# Nanobody design review: AAC(3)-I aminoglycoside N-acetyltransferase

The target is a bacterial aminoglycoside N-acetyltransferase of the AAC(3)-I family.

Target sequence: MAADIRRLAAGDLPLMRDLNRLFAAVFDDHQSYGSAVPPDGWLEDLLGQEHVIALVALVDGEVKGGLVAYELMKFEQARREIYIYDLAVDGAYRRRGMATALIEQLRQIAHERGVWVVYVQADYGDDPAVALYTKLGSREDVMHFDITP

Starting nanobody, numbered sequentially along the chain: DVQLVESGGGLVQPGGSLRLSCAASGRTSSLYTMGWFRQAPGKEREFIGAINLEDDIRYYAVSEKGRFTISRDNSKNTLYLQMNSLRPEDTAVYYCAATRKDTGFFLAESYDYWGQGTLVTVSS

The two are predicted to dock like this:
């Protein structure tokens, strides 16, 4: 069955909500993705931002994978980078191809924008994600800290 | 050891449609992706779209506006490009390409095999 990769725009609220439901299911995190669902105006504003990139993989019009990424304008040189925040693929479609396709579409967007790097993080122990990112890129180990505002 | 032959090019009126075909032969079983590129006179080769041969995941150029559709025959030996609502700026030589690589599908440099091209002219 054919799949299409599509970037979401402000008019694609139903697909963005489907993507959030997919994230909730794949990450097993219904608290983050379901307990305080954003209003339509919030998501329209978000998807209207040039620096926000939401991609979905559609199979027969249904979201079976997707990612959300953010472009950052840099200060140390006149250059841009893209951070992949979330990436998920439905379990029935997980074996291969779809996650790579999503990242490849993002790489095409990055290439067109003159972005110098696309980067992503994975938890230790998330072997499928680590394997995928090792195939596509170069690994660096860093520590993540949450600081209460 | 992979040969690609495009066909279906020709002269078409603005607003018209055309379907290009690409027949693949030879050692095709190890190919990962097939794609379409085009090159207008004096321009660089431009990515149109590609398809993953295992899962039928389709890529399209960032600039694509939904006028072009990639498909293939169940035999897995023929790739198609359906072009609708054609405009004079679509005039170009259209190339079929194939690669054994599993990344960089939008980059011409990633493609190992190329056809000879088929000319599409969109003109009144």
């Amino acid at each position: 069955m054919a799949a299409d990769i599509r970037r979401l725009a402000a008019g694609d609220l139903p697909l963005m909500r489907d993507l959030n439901r997919l994230f909730a299911a794949v990450f097993d995190d219904h608290q983050s993705y379901g307990s305080a669902v954003p209003p339509d105006g919030w998501l329209e504003d978000l998807l209207g931002q040039e620096h926000v990139i939401a991609l979905v993989a559609l199979v027969d019009g249904e979201v079976k994978g997707g990612l959300v990424a953010y472009e950052l304008m840099k200060f140390e040189q006149a250059r841009r980078e893209i951070y992949i925040y979330d990436l998920a693929v439905d379990g029935a479609y997980r074996r291969r191809g779809m996650a790579t396709a999503l990242i490849e579409q993002l790489r095409q967007i990055a290439h067109e924008r003159g972005v110098w790097v696309v980067y992503v993080q994975a938890d230790y122990g998330d072997d499928p994600a680590v394997a995928l990112y090792t195939k596509l890129g170069s690994r660096e180990d860093v520590m993540h800290f949450d600081i209460t505002p | 050891d992979v040969q690609l032959v495009e066909s279906g090019g020709g002269l078409v009126q603005p607003g018209g449609s055309l379907r290009l075909s690409c027949a693949a032969s030879g050692r095709t079983s190890s190919l990962y992706t097939m794609g379409w590129f085009r090159q207008a006179p004096g321009k660089e080769r431009e990515f149109i779209g590609a398809i993953n041969l295992e899962d039928d995941i389709r890529y399209y150029a960032v600039s694509e506006k939904g006028r072009f559709t990639i498909s293939r025959d169940n035999s897995k030996n023929t790739l198609y490009l359906q072009m609708n609502s054609l405009r004079p700026e679509d005039t170009a030589v259209y190339y079929c390409a194939a690669t054994r690589k599993d990344t960089g599908f939008f980059l011409a440099e990633s493609y190992d095999y190329w056809g000879q091209g088929t000319l599409v002219t969109v003109s009144s």

All structures and binding effects here are computed predictions, with nothing measured experimentally.

## The edges of the CDR2 and CDR3 contacts

Round 1 makes the binder edits D56I and T103Y. There is reason to expect that binding is neither stronger nor weaker, so the starting design remains the baseline. Binder Ile56 keeps the aspartate's contact with target Ala2 and its main-chain hydrogen bond to Ala3, which needs no particular side chain. Binder Tyr103, like the threonine, rests against target Glu104 and Leu136. A new salt bridge between binder Asp55 and target Arg96 brings no net benefit.

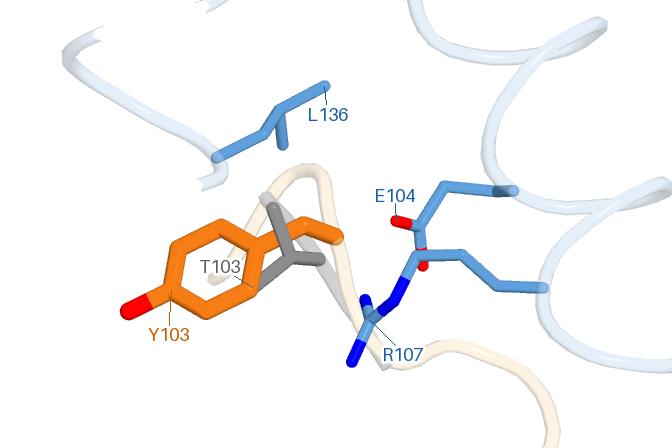
T103Y beside target Glu104, Arg107 and Leu136, with the old side chain gray, the new one orange and target residues blue. The close-ups each come from a single predicted structure, whose polar contacts are dashed; the text goes by what most predictions agree on, which may be fewer bonds.

Round 2 combines N52L, E54Q and D102Y, and predicted affinity is maintained relative to the baseline. Binder Leu52 reaches target Gly97, while position 54 stays out of contact. Binder Tyr102 gives up the aspartate's salt bridge to target Lys135 and only grazes that residue. Among other shifts, binder Asp55 pairs with target Arg95, so gains and losses may cancel.

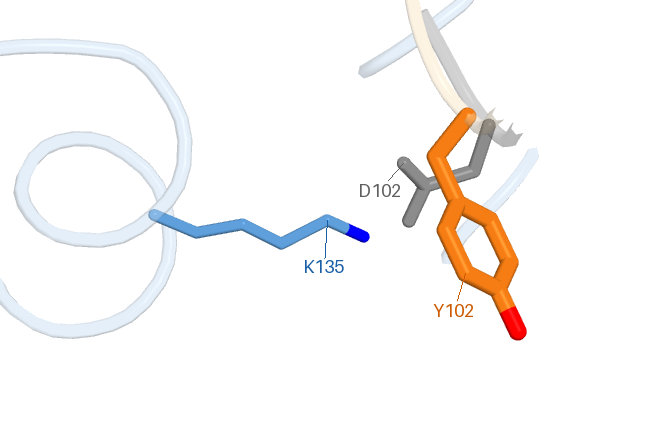
D102Y beside target Lys135.

## The target's helix and N-terminal strand

Round 3 pairs N52D with F106Y, in terms of predicted binding a large step backward. In the baseline, binder Asn52 has no stable partner, while Phe106 lies against target Arg107, Gln108 and His111 on the helix. The variant cannot be placed reliably, so contacts cannot show whether the new charge or the added hydroxyl is responsible.

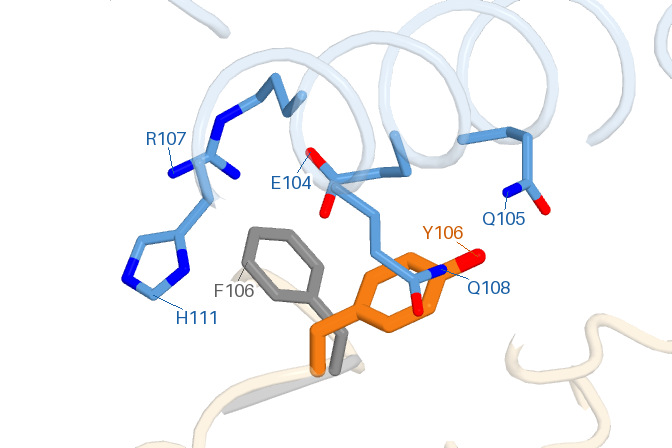
F106Y overlaid on the baseline pose, with target Glu104, Gln105, Arg107, Gln108 and His111.

Round 4 enters N52S, I57E and F105L: a large predicted regression from the baseline. Binder Ile57 normally sits among target Ile5, Met98 and Ala101, and binder Phe105 leans on target Glu104. No dependable arrangement emerges for the variant. Burying a carboxylate in the nonpolar patch is a plausible cause, though the edits are not separated.

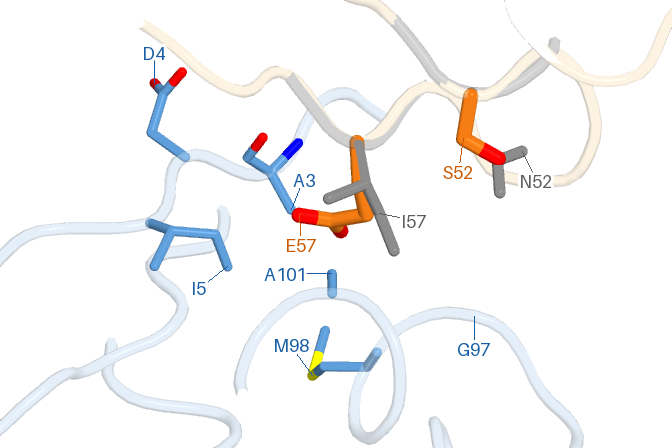
I57E and N52S overlaid on the baseline pose, with target Ile5, Gly97, Met98 and Ala101.

Round 5's variant, with D56W, R58I and F106E, is predicted to be a far worse binder than the baseline. Its position on the target is uncertain. Isoleucine cannot reproduce the salt bridge from binder Arg58 to target Asp4, and binder Glu106 replaces a ring that covers the helix with an acid. Either loss could matter.

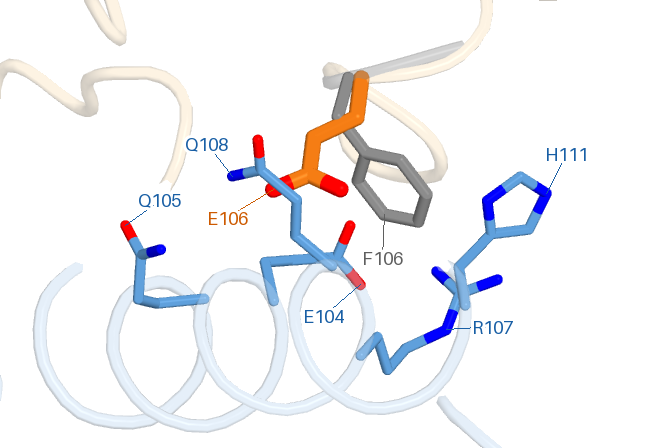
F106E overlaid on the baseline pose, with target Glu104, Arg107, Gln108 and His111.

Round 6 tries D56L and F106N, and there is reason to expect much weaker binding. The new contacts are unresolved. Since binder position 56 accepts the similar isoleucine in round 1, suspicion falls on Asn106, which is small and polar where phenylalanine offers the helix a broad face.

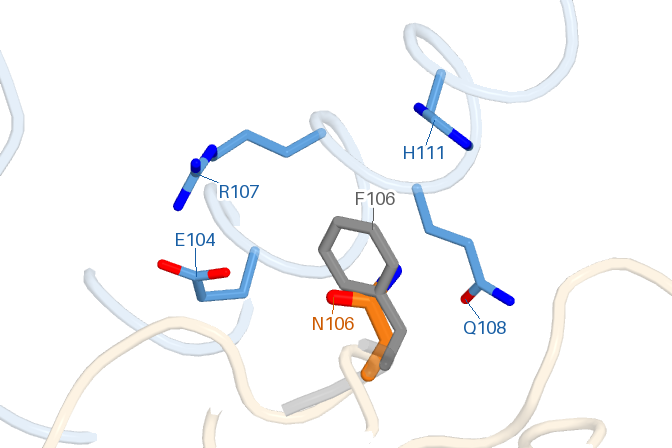
F106N beside target Glu104, Arg107, Gln108 and His111.

Round 7 brings E54K, T103S and F106W, and computed affinity decreases from the baseline. The edits reverse a charge outside the interface, trim a threonine that touches target Glu104 and Leu136, and enlarge the ring on the helix. Without a trustworthy model of this complex, the contacts leave the decline unexplained.

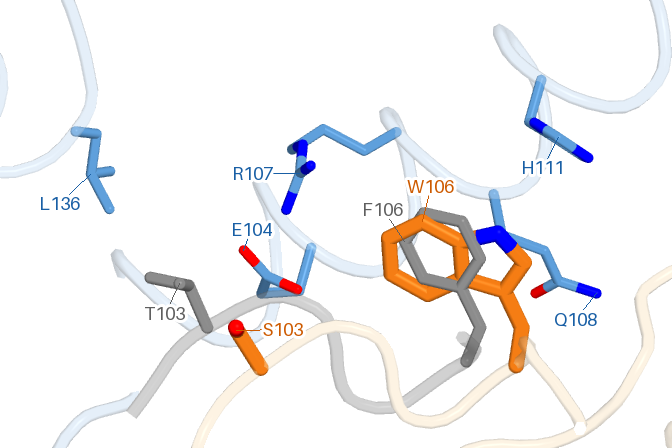
F106W and T103S beside target Glu104, Arg107, Gln108, His111 and Leu136.

Round 8 pairs D55W with F106W, in terms of predicted binding an improvement over the baseline. Binder Asp55 only brushes the target, whereas Trp55 settles against target Arg96. Binder Trp106 keeps the phenylalanine's contacts with target Arg107, Gln108 and His111 and adds Glu104. Broad indole rings suit such long side chains, which may outweigh the lost contacts of binder Ile57 with target Met98 and binder Leu107 with target His111. Both edits carry forward into the new baseline.

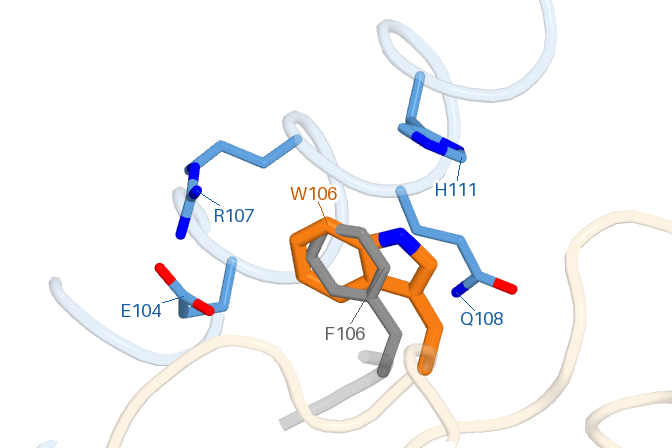
F106W beside target Glu104, Arg107, Gln108 and His111.

## The target's Arg95–Arg96 loop and adjoining helix

Round 9 enters W55D and R58K: a large predicted regression. The variant finds no convincing placement. Reverting binder Trp55 removes the ring from target Arg96, while lysine keeps the charge of binder Arg58 but lacks the flat, forked group that can engage target Asp4. Both edits may contribute.

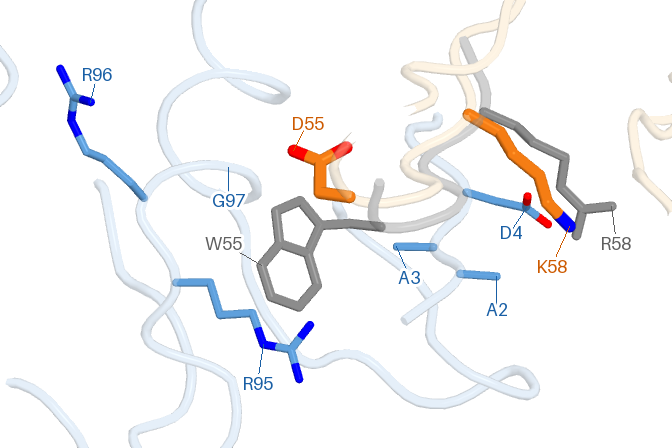
R58K and W55D beside target Ala3, Asp4, Arg95 and Arg96.

Round 10's variant, with W55D and D102S, looks in the models like a far worse binder than the baseline. Binder Asp55 loses the tryptophan's contact with target Arg96 and merely skims Met1 and Gly97. Binder Ser102 loses the salt bridge to target Lys135. That bridge also disappears in round 2 without net cost, which suggests that removing Trp55 matters here.

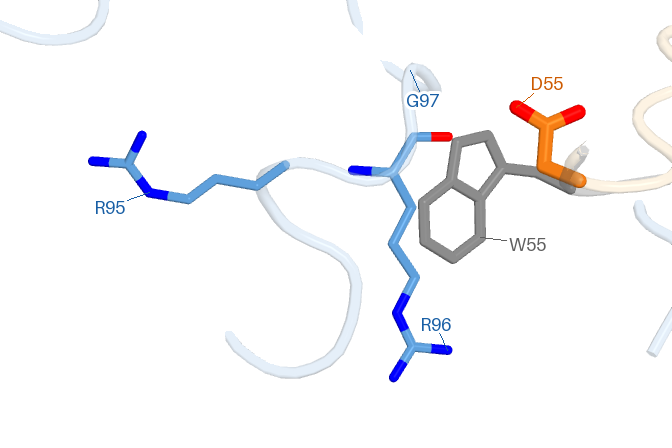
W55D beside target Arg95, Arg96 and Gly97.

Round 11 makes G104H and W106E, with reason to expect much weaker binding. In the baseline, the backbone of binder Gly104 hydrogen-bonds to target Glu104, a close approach that histidine could obstruct. Binder Glu106 would also trade ring contacts for a negative charge near that same acid. Both explanations are inferences, as the variant's geometry is unreliable.

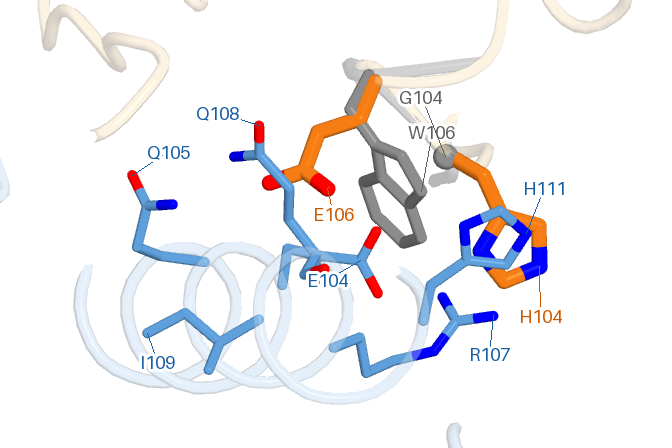
W106E and G104H overlaid on the baseline pose, with target Glu104, Arg107, Gln108 and His111.

Round 12 combines E54K, Y59W and T103S, and predicted affinity increases over the baseline. Binder Trp59 retains the tyrosine's contacts with target Ile5 and Ala101, extends to Glu104 and Gln105, and hydrogen-bonds to the Ala101 backbone. Binder Phe105 also gains target Gln108. Binder position 54 still has no lasting partner, and Ser103 touches target Glu104 more lightly than threonine does.

The larger ring and NH donor of Trp59 are the likeliest source of the gain, although no variant isolates them. All three edits join the baseline.

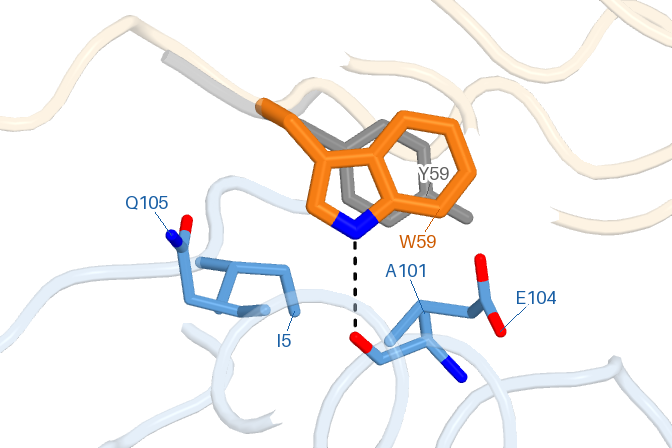
Y59W beside target Ile5, Ala101, Glu104 and Gln105.

Round 13 tries W55E, R100S and K101S, in terms of predicted binding neither a gain nor a loss, and the baseline stands. Binder Trp55 now touches target Arg95 and Arg96, of which Glu55 keeps only Arg96. Binder positions 100 and 101 stay clear of the target, and binder Ser103 gains a hydrogen bond to target Arg107. Glutamate may reach the basic loop where the shorter aspartate falls short, though the accompanying edits could also compensate.

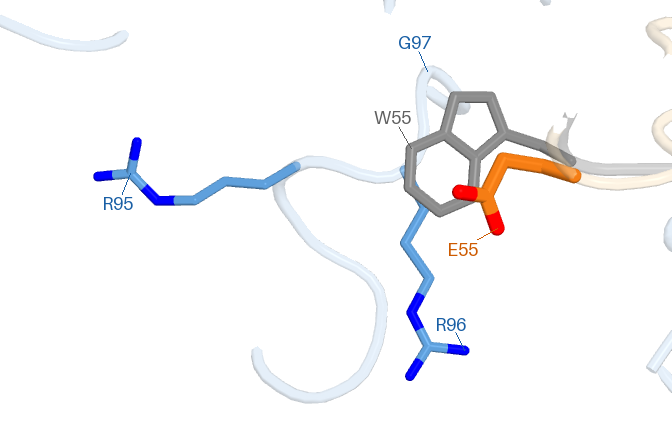
W55E beside target Arg95, Arg96 and Gly97.

## The CDR2 strand pairing and CDR3 at target Glu104

Round 14 enters R58Y and F105E: a large predicted regression from the baseline. Binder Tyr58 preserves the main-chain hydrogen bonds to target Ala3 and Ile5 and touches Ala2, but forfeits the Asp4 salt bridge. Binder Phe105 lies across target Glu104, Gln105 and Gln108, whereas its replacement puts an acid beside Glu104. Lost attraction and new repulsion probably add together.

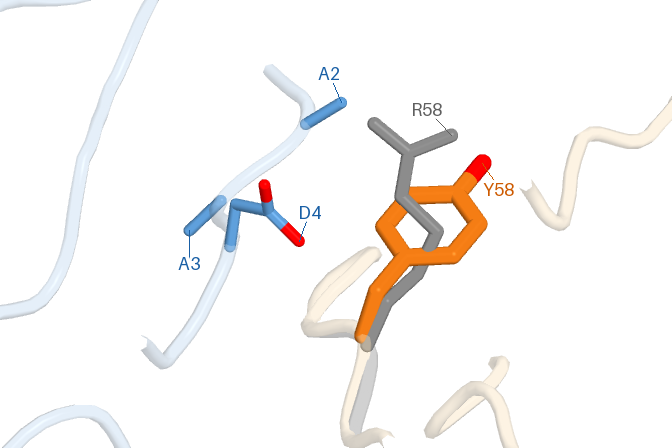
R58Y beside target Ala2, Ala3 and Asp4.

Round 15's variant, with I57A, R58K and G104A, is modelled as a far worse binder than the baseline. Its contacts cannot be read with confidence. Alanine would underfill the space binder Ile57 occupies against target Ile5, Gly97 and Ala101. Lysine may pair less well with target Asp4, and a methyl at binder position 104 may disturb the backbone bond to target Glu104.

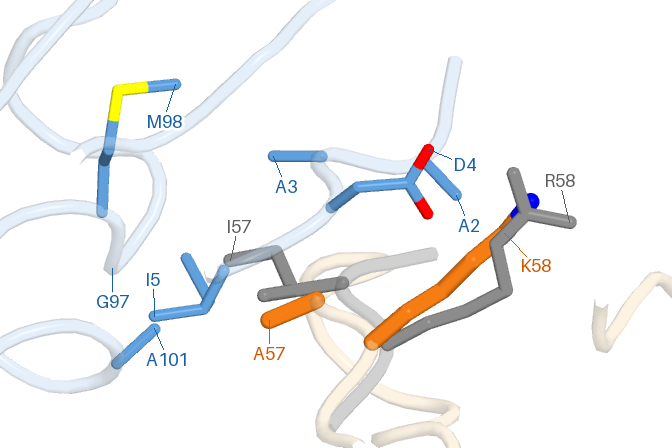
R58K and I57A beside target Ala3, Asp4, Ile5, Gly97 and Ala101.

Round 16 pairs D56W with R58Y, and there is reason to expect weaker binding than the baseline's. Binder Trp56 repeats the aspartate's contacts with target Ala2 and Ala3. Binder Tyr58 keeps the strand pairing and rests on target Asp4 without a salt bridge. With the backbone bonds intact, the missing charge pair is the most evident cost.

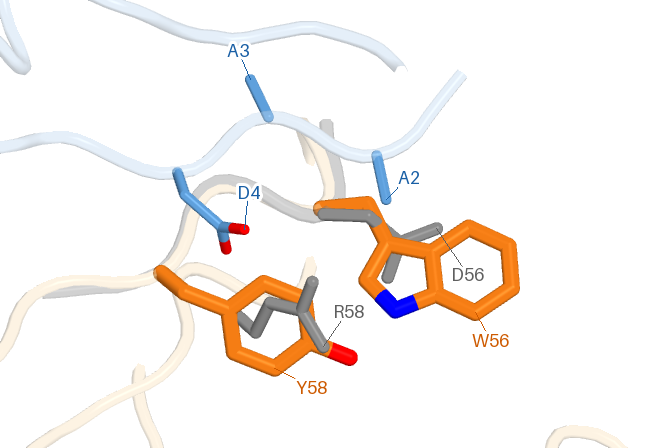
R58Y and D56W beside target Ala2, Ala3 and Asp4.

## The whole interface

The best design is the round 12 baseline, carrying E54K, D55W, Y59W, T103S and F106W. It is predicted to bind far better than the starting nanobody, with moderate confidence in the modelled interface.

Final sequence: DVQLVESGGGLVQPGGSLRLSCAASGRTSSLYTMGWFRQAPGKEREFIGAINLKWDIRWYAVSEKGRFTISRDNSKNTLYLQMNSLRPEDTAVYYCAATRKDSGFWLAESYDYWGQGTLVTVSS

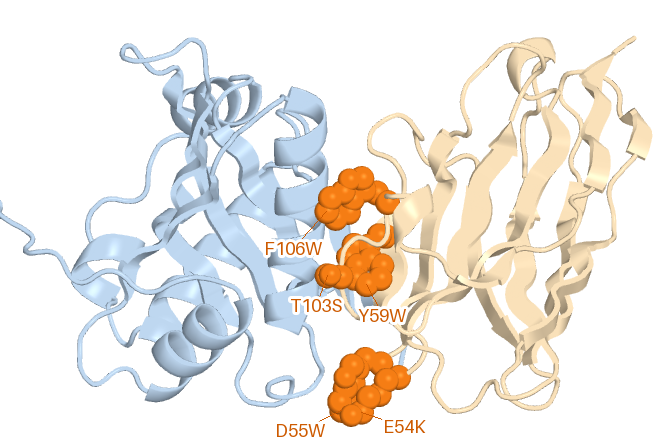
The final complex, with the target pale blue, the binder pale orange and side chains that differ from the start as orange spheres.

The predictions favor a binder that pairs its CDR2 backbone with the target's N-terminal strand and covers the neighboring helix with aromatic rings. Along the strand, they favor a substantial hydrophobic side chain at binder position 57 and arginine at 58, facing target Asp4. On the helix, they favor binder Trp59, Phe105 and Trp106, with Gly104 bringing the backbone up to target Glu104. Binder position 55 appears to need enough reach to lie against target Arg96, which tryptophan and glutamate both provide. Binder positions 54, 56, 100, 101 and 103 seem more permissive.

The predictions argue against acids at binder positions 57, 105 and 106, side chains at 104, and replacing Arg58, even with lysine. Every round changes several residues, so these preferences are inferred and depend on context: Trp106 accompanies a predicted loss alongside E54K and T103S, yet all three belong to the best design once Trp55 and Trp59 are present.